Nanobody variants against ribosome maturation factor RimP

The target is ribosome maturation factor RimP from Planctomycetota: MKLRDDFLQELNAVLGQAKQQVCVSDGLRIVKCQVLQCDPLGAAVRDLVLETVELAAADIAKLETASKSLCGRVTYLLEPISPIEIDSTGCVVQMRSSPPHKDDNGLKYYELTLRQGGSVSLVRYEKQPGNSRLPVPATLTHEVLGRLVEDFSVAVDEVLSS

The starting nanobody, numbered sequentially along its chain, is: EVQLLESGGGEVQPGGSLRLSCAASGFTFSLFFMSWYRQAPGKQREWVSTINYLGGTKYAESVKGRFTISRDNAKNTLYLQMSSLRAEDTAVYYCAAYGYSSEYDSDGGPIYYLYWGQGTLVTVKP

Backbone model:
């Protein structure tokens, strides 16, 4: 897949560098993220996003169907992902780690979002009791990041084919 | 306040040419995807062309080779050069802008934008 391969190539181009933007495109779709740290085994990234106007006219029923498929494909994050909210007014489907990861710092979870307009995104959050959640970097291997890019693209394809 | 104002529509003979413009304001134009859509009477809105903020372009198969999308970030303006126009190109043409901010709302969520223009009518006479 060209987007996945191009994204991985750009990740390799920023090895050993901090605070780099990675951004690749196939004309209609742009994949981008902020790379905070990158070494040969993995990267600490923020806001992995696939953006496309292909979903500008997508409806919530198509987004919901594609989100269920995306949750089933994304098996490699070490936390099972499930849909948690369907917002018909905003035309957004949210998916989360279920259960979230628990450690000494509280709860951590991924949130994936598929929205009209459109985008597919992943953000990692940290939540301590009594506090608002905070976005935090996701530390992922190059392979996992490449799989996310491919599966984000497949989710868009499924909205368009349904 | 965000505005997308299309202009350049009108009547044209088959085989003729028109250039559409979309003047944008109220957002950082150079960070947005820009697209043209069209809607013929009684039909669903269909995608025509996109130019992303990296300079990549793509076209619907029905217009490829006849239409050229371009943008001028200094003027905050999107263009669609249409040539070899056909009766089936008759439609209201819409400018659309899509952006995704790395800023977070009060709930820690990223901010997403999708804007539409009012449209400009293109009529290709039989």
């Amino acid at each position: 897949m060209k987007l996945r391969d191009d994204f991985l190539q750009e990740l390799n181009a920023v090895l050993g560098q901090a605070k780099q933007q990675v951004c690749v495109s196939d004309g209609l779709r742009i994949v981008k993220c902020q790379v905070l740290q990158c070494d040969p085994l993995g990267a600490a990234v923020r806001d992995l996003v696939l953006e496309t106007v292909e979903l500008a006219a997508a409806d919530i029923a198509k987004l919901e169907t594609a989100s269920k498929s995306l949750c089933g494909r994304v098996t490699y994050l070490l936390e099972p992902i499930s849909p948690i909210e369907i917002d018909s007014t905003g035309c957004v489907v949210q998916m989360r780690s279920s259960p979230p990861h628990k450690d000494d710092n509280g709860l951590k979870y991924y949130e994936l979002t598929l929205r009209q307009g459109g985008s597919v995104s992943l953000v990692r959050y940290e939540k301590q009791p009594g506090n608002s959640r905070l976005p935090v970097p996701a530390t992922l291997t190059h392979e996992v990041l490449g799989r996310l890019v491919e599966d984000f693209s497949v989710a868009v394809d499924e909205v368009l084919s349904s | 306040e965000v505005q997308l104002l299309e202009s350049g529509g009108g009547e044209v003979q088959p085989g003729g040419s028109l250039r559409l413009s979309c003047a944008a304001s109220g957002f950082t134009f150079s960070l947005f995807f820009m697209s043209w859509y069209r809607q013929a009477p009684g039909k669903q809105r269909e995608w025509v062309s996109t130019i992303n903020y990296l300079g990549g372009t793509k076209y619907a198969e029905s217009v490829k080779g006849r239409f050229t999308i371009s943008r001028d970030n200094a003027k905050n303006t999107l263009y669609l050069q249409m040539s070899s126009l056909r009766a089936e190109d008759t439609a209201v043409y819409y400018c659309a802008a899509y952006g995704y901010s790395s800023e977070y709302d009060s709930d820690g969520g990223p901010i997403y934008y999708l804007y539409w223009g009012q449209g400009t009518l293109v009529t290709v006479k039989p």

All structures and binding outcomes here are computed predictions, with no measurements behind them.

What does p.Lys58Tyr/p.Tyr98Phe, in the binder's CDR2 and CDR3 loops, do to predicted affinity? The starting design, our first incumbent, has no reliable pose, so neither original residue has assignable contacts. The pair reduces predicted affinity and is dropped. The variant cannot be placed reliably either, leaving the decline unexplained.

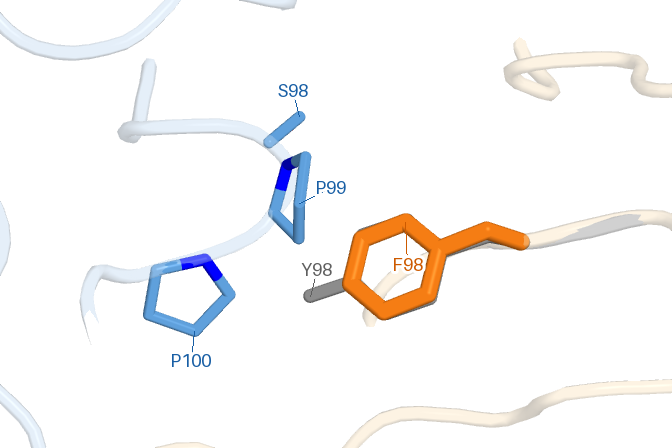
Binder p.Tyr98Phe is overlaid near target Ser98, Pro99 and Pro100, with the old side chain gray, the new one orange and target residues blue. Only one of the repeated predictions is pictured each time, with dashes for its possible hydrogen bonds; only those that persist from model to model count as bonds in the text.

Could p.Lys58Leu alone, replacing that same unplaced lysine, cost the binder some of its modelled grip? No, the predicted grip tightens greatly, and this variant becomes the incumbent. A credible pose appears, with Leu58 against target Val53 and Glu54. Leucine probably suits the valine's nonpolar surface better than charged lysine does, and perhaps better than bulky tyrosine, though that was not tried alone.

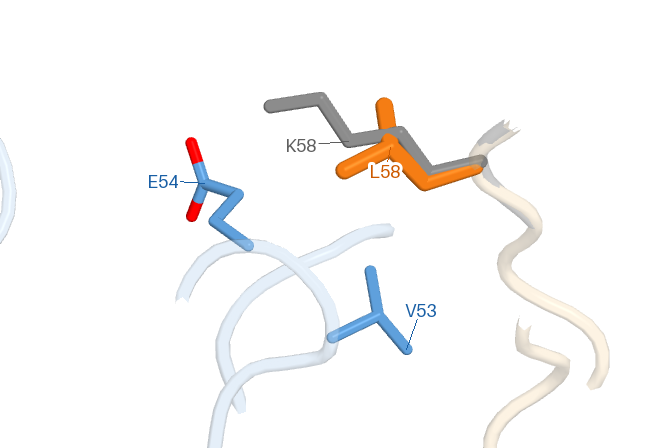
Binder p.Lys58Leu is overlaid beside target Val53 and Glu54.

Does p.Glu103Tyr/p.Gly109Trp outperform the incumbent at predicted binding? In CDR3, Glu103 has no consistent partner, while Gly109 grazes target Tyr125 and Arg133. The variant is predicted to underperform and is set aside. Tyr103 also lacks a partner, and Trp109 lies against target Gln94 instead. Tryptophan may be too large for the glycine's place, but either mutation could be responsible.

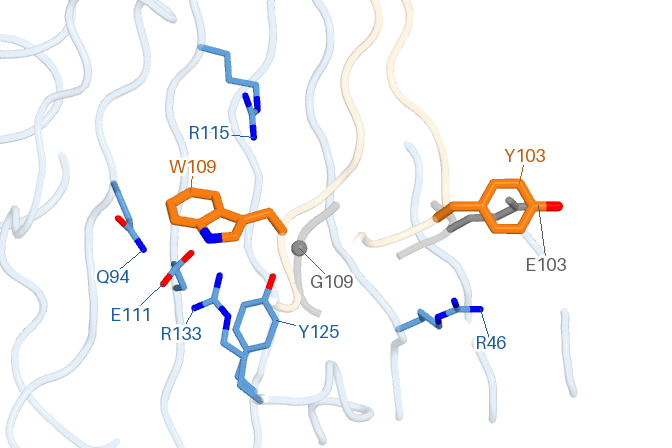
Binder p.Glu103Tyr/p.Gly109Trp is shown with target Arg46, Gln94, Glu111, Arg115, Tyr125 and Arg133.

How does p.Asn52Val/p.Ser106Thr stack up against the incumbent? In CDR2, Asn52 hydrogen-bonds to the backbone of target Gly27 and rests against target Ile30 and Val53; in CDR3, Ser106 brushes target Ser132. The variant falls far behind in predicted binding and is discarded. It has no dependable pose. Valine's side chain cannot make asparagine's hydrogen bond, a plausible cause, although Thr106 may contribute.

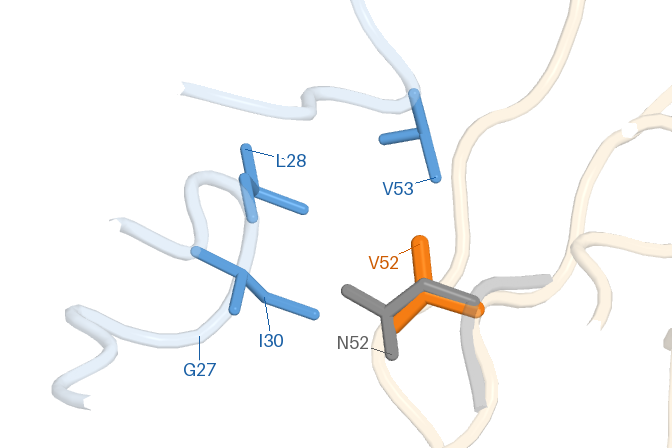
Binder p.Asn52Val is overlaid among target Gly27, Leu28, Ile30 and Val53.

Is p.Ser106Leu/p.Gly109Asn expected to bind less well than the incumbent? These CDR3 residues only skim the target, Ser106 at target Ser132 and Gly109 at target Tyr125 and Arg133. The variant is predicted to bind better, and both mutations are kept. The Leu106 backbone hydrogen-bonds to target Ser132, and Asn109 to target Arg133. Turning glancing contacts into polar bonds probably anchors the loop.

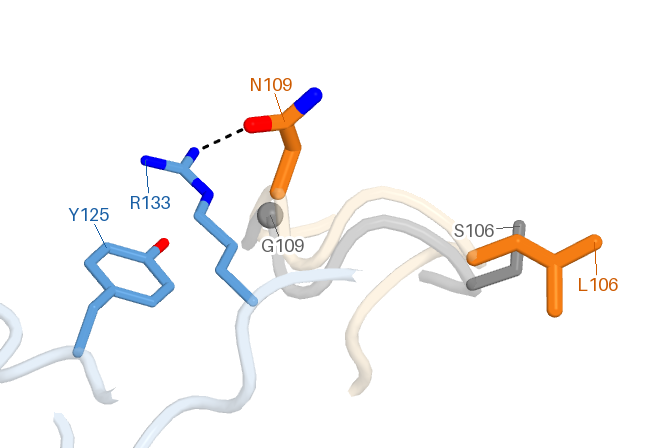
Binder p.Ser106Leu/p.Gly109Asn is shown with target Tyr125 and Arg133.

Does p.Tyr104Val show enhanced predicted affinity over the incumbent? Tyr104, in CDR3, hydrogen-bonds to target Asp47 and leans on both it and target Pro135. Computed affinity is sharply diminished, so tyrosine stays. Val104 makes no lasting contact; elsewhere, binder Asn52 loses target Val53, while binder Tyr98 gains target Gly118. Valine apparently lacks the reach and the hydroxyl this site favors.

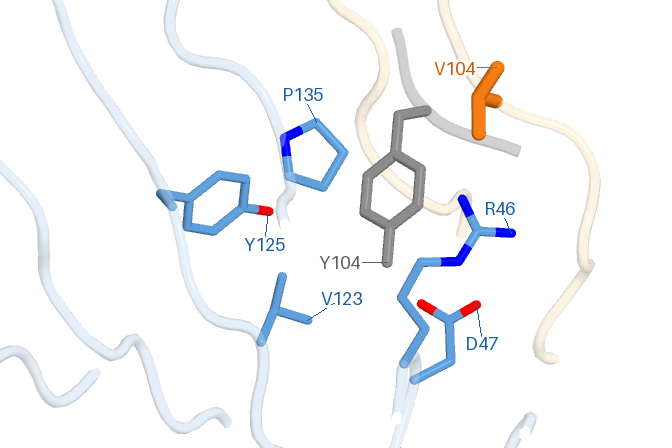
Binder p.Tyr104Val is shown with target Arg46, Asp47, Val123, Tyr125 and Pro135.

What does p.Leu54His, at a CDR2 residue resting on target Ile30, do to modelled affinity? It reduces it, and leucine is retained. His54 still meets that isoleucine, and binder Tyr37 even gains a hydrogen bond to the backbone of target Ala56. The contacts alone do not explain the decline, though polar histidine may be a poorer partner for a hydrocarbon side chain.

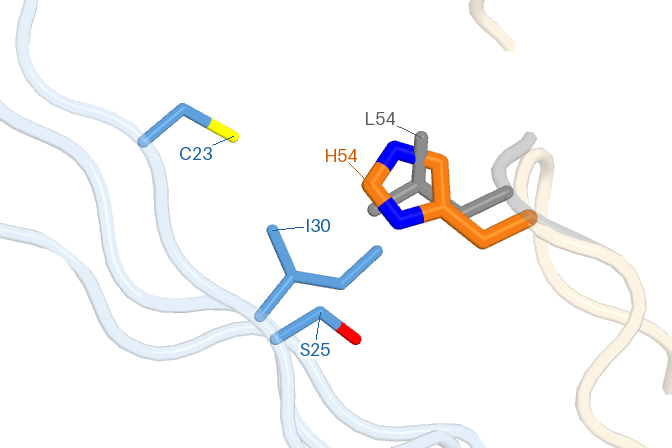
Binder p.Leu54His is shown with target Cys23, Ser25 and Ile30.

Could p.Asn52Thr loosen the modelled grip? This CDR2 asparagine bonds to the backbone of target Gly27 and touches target Ile30 and Val53. The predicted grip loosens greatly, and the incumbent stands. Again no trustworthy pose remains, now from a change at this position alone. Threonine can form hydrogen bonds but is short and branched like valine, suggesting that the length and geometry of asparagine's amide matter.

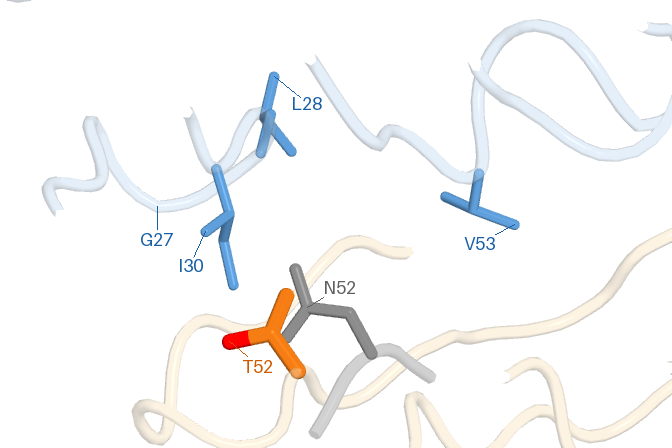
Binder p.Asn52Thr is shown with target Gly27, Leu28, Ile30 and Val53.

Does p.Thr57Ala outperform the incumbent? Thr57, in CDR2, makes only faint contact with target Leu28 and Val53. The variant does outperform it in predicted binding and takes its place. Ala57 touches the same residues just as lightly, so the contacts offer no explanation. A smaller side chain might let the loop settle more comfortably.

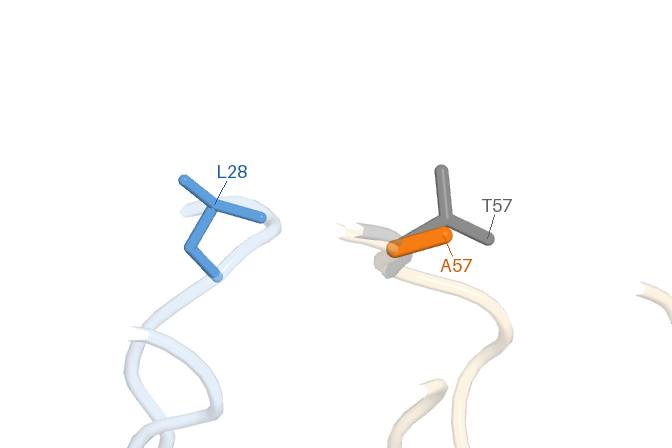
Binder p.Thr57Ala is shown with target Leu28.

How does p.Asn109Val compare with the incumbent, whose CDR3 asparagine hydrogen-bonds to target Arg133? It comes in behind on predicted binding and is not kept. Val109 merely grazes target Tyr125 and Arg133, and binder Leu106 loses its backbone bond to target Ser132, although binder Tyr112 gains a bond to the backbone of target Gly117. This suggests that asparagine's amide oxygen, an acceptor for arginine, helps hold this stretch of loop.

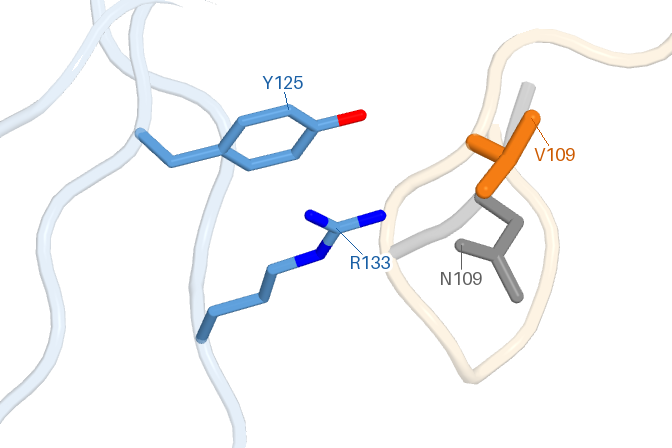
Binder p.Asn109Val is shown with target Tyr125 and Arg133.

Is p.Phe33Leu/p.Gly56Leu predicted to bind less well than the incumbent? Phe33, in CDR1, covers target Ile30, Glu51, Thr52 and Val53, while Gly56, in CDR2, skims target Gly27, Leu28 and Val53. The pair is predicted to bind far less well and is dropped. Leu33 only brushes target Thr52, Val53, Gly117 and Gly118, and Leu56 presses on target Gly27 and Leu28. Binder Tyr37, Thr50 and Tyr98 gain contacts, but binder Asn52 loses target Ile30, and the hydrogen bonds to target Asp47 and Ser132 disappear. Losing the ring, adding bulk at position 56, or both may shift the interface.

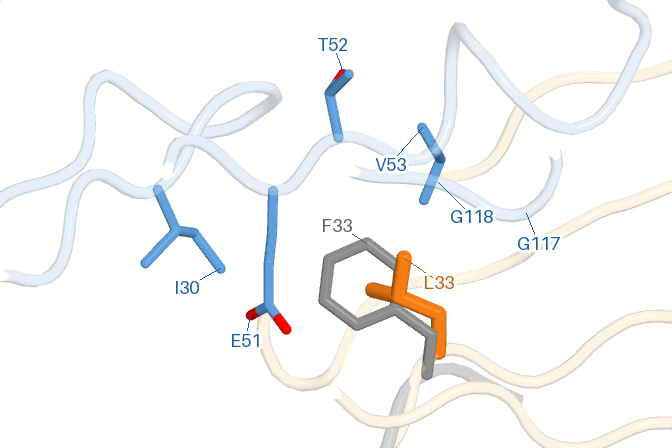
Binder p.Phe33Leu is shown with target Ile30, Glu51, Thr52, Val53, Gly117 and Gly118.

Does p.Tyr100His/p.Tyr112Glu enhance computed affinity? In CDR3, Tyr100 sits against target Val49 and Tyr112 against target Arg115. Predicted affinity is comparable, so the incumbent remains. Both new residues preserve those contacts, and Glu112 adds a salt bridge to the arginine. These positions may simply be tolerant, or the two effects may cancel.

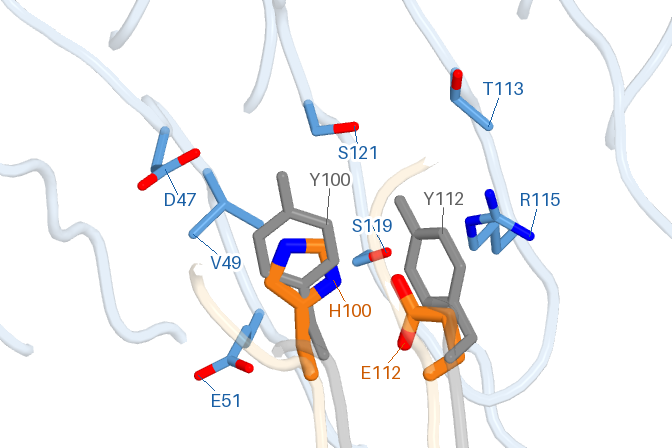
Binder p.Tyr100His/p.Tyr112Glu is shown with target Asp47, Val49, Glu51, Thr113, Arg115, Ser119 and Ser121.

What does p.Phe33Glu/p.Tyr98Leu do to predicted affinity? Binder Phe33 spans target Ile30, Glu51, Thr52 and Val53, and binder Tyr98 lies on target Gly117. The pair lowers predicted affinity steeply and is rejected. The binder can no longer be placed with confidence. Glutamate would bring charge onto a largely nonpolar patch beside target Glu51, a likely penalty, though losing the tyrosine may also matter.

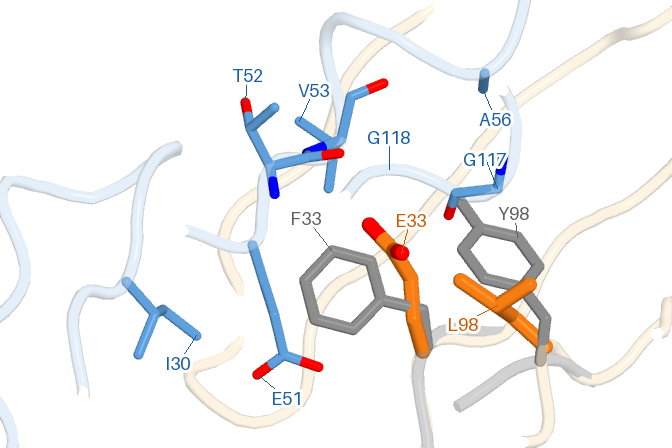
Binder p.Phe33Glu/p.Tyr98Leu is overlaid among target Ile30, Glu51, Thr52, Val53, Ala56, Gly117 and Gly118.

Could p.Tyr53Arg cost the binder some modelled grip? Tyr53, in CDR2, lies against target Ile30 and hydrogen-bonds to target Lys32 and Glu51. The predicted grip becomes much looser, and tyrosine stays. Arg53 forms a salt bridge with target Glu51 but brings its positive charge close to target Lys32, and binder Phe33 loses contact with target Ile30. Repulsion and poorer packing probably outweigh the new bridge.

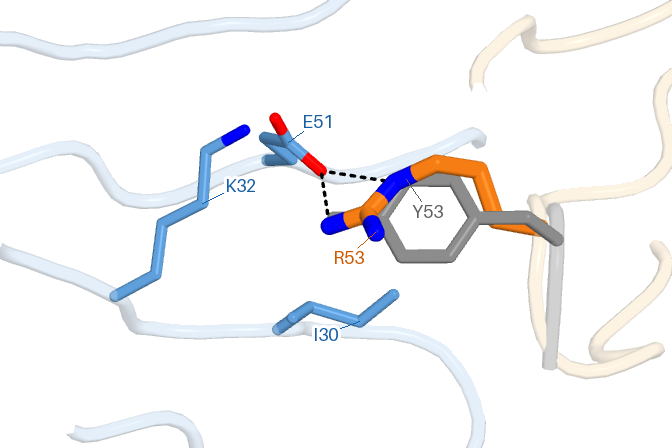
Binder p.Tyr53Arg is shown with target Ile30, Lys32 and Glu51.

Does p.Gly99Arg, at a CDR3 position with no stable target contact, outperform the incumbent? Yes, it is predicted to bind better and is kept. Arg99 has no steady partner either, but binder Ser102 and Asp107 gain hydrogen bonds to target Asp47 and Ser132, respectively, and binder Tyr104 now meets target Arg46. The benefit seems indirect, perhaps because replacing flexible glycine shapes the loop.

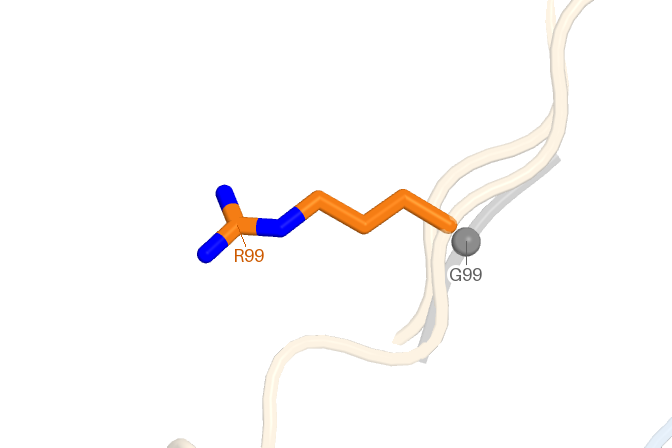
Binder p.Gly99Arg is shown with no target residue near enough to draw.

The best design overall carries p.Thr57Ala/p.Lys58Leu/p.Gly99Arg/p.Ser106Leu/p.Gly109Asn, has a confidently modelled interface and is predicted to bind far better than the start. Its sequence is: EVQLLESGGGEVQPGGSLRLSCAASGFTFSLFFMSWYRQAPGKQREWVSTINYLGGALYAESVKGRFTISRDNAKNTLYLQMSSLRAEDTAVYYCAAYRYSSEYDLDGNPIYYLYWGQGTLVTVKP

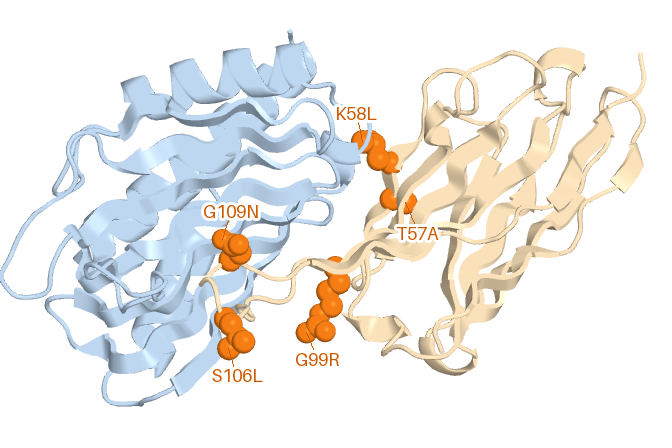
The final complex shows the target in pale blue and the binder in pale orange, with side chains that differ from the start as orange spheres.

Against this target, the predictions favor nonpolar cover over target Ile30 and Val53, supplied by the binder's aromatic Phe33 and aliphatic Leu54 and Leu58, although Phe33 is only ever changed alongside another residue. Beside that patch they favor precisely placed polar groups: the amide of binder Asn52 for the backbone of target Gly27, and the hydroxyl of binder Tyr53 for target Glu51. In CDR3, they favor tyrosine at 104 to reach target Asp47 and asparagine at 109 to bond with target Arg133. Alanine at binder position 57 and arginine at 99 help without new contacts of their own, while binder positions 100 and 112 tolerate the one paired change tried.

The predictions argue against short, branched side chains at binder positions 52, 104 and 109, histidine at 54, lysine at 58, and arginine at 53, where it approaches target Lys32. With less certainty, since the mutations come in pairs, they also argue against removing the ring at binder position 33 or adding a bulky side chain at 56 or 109.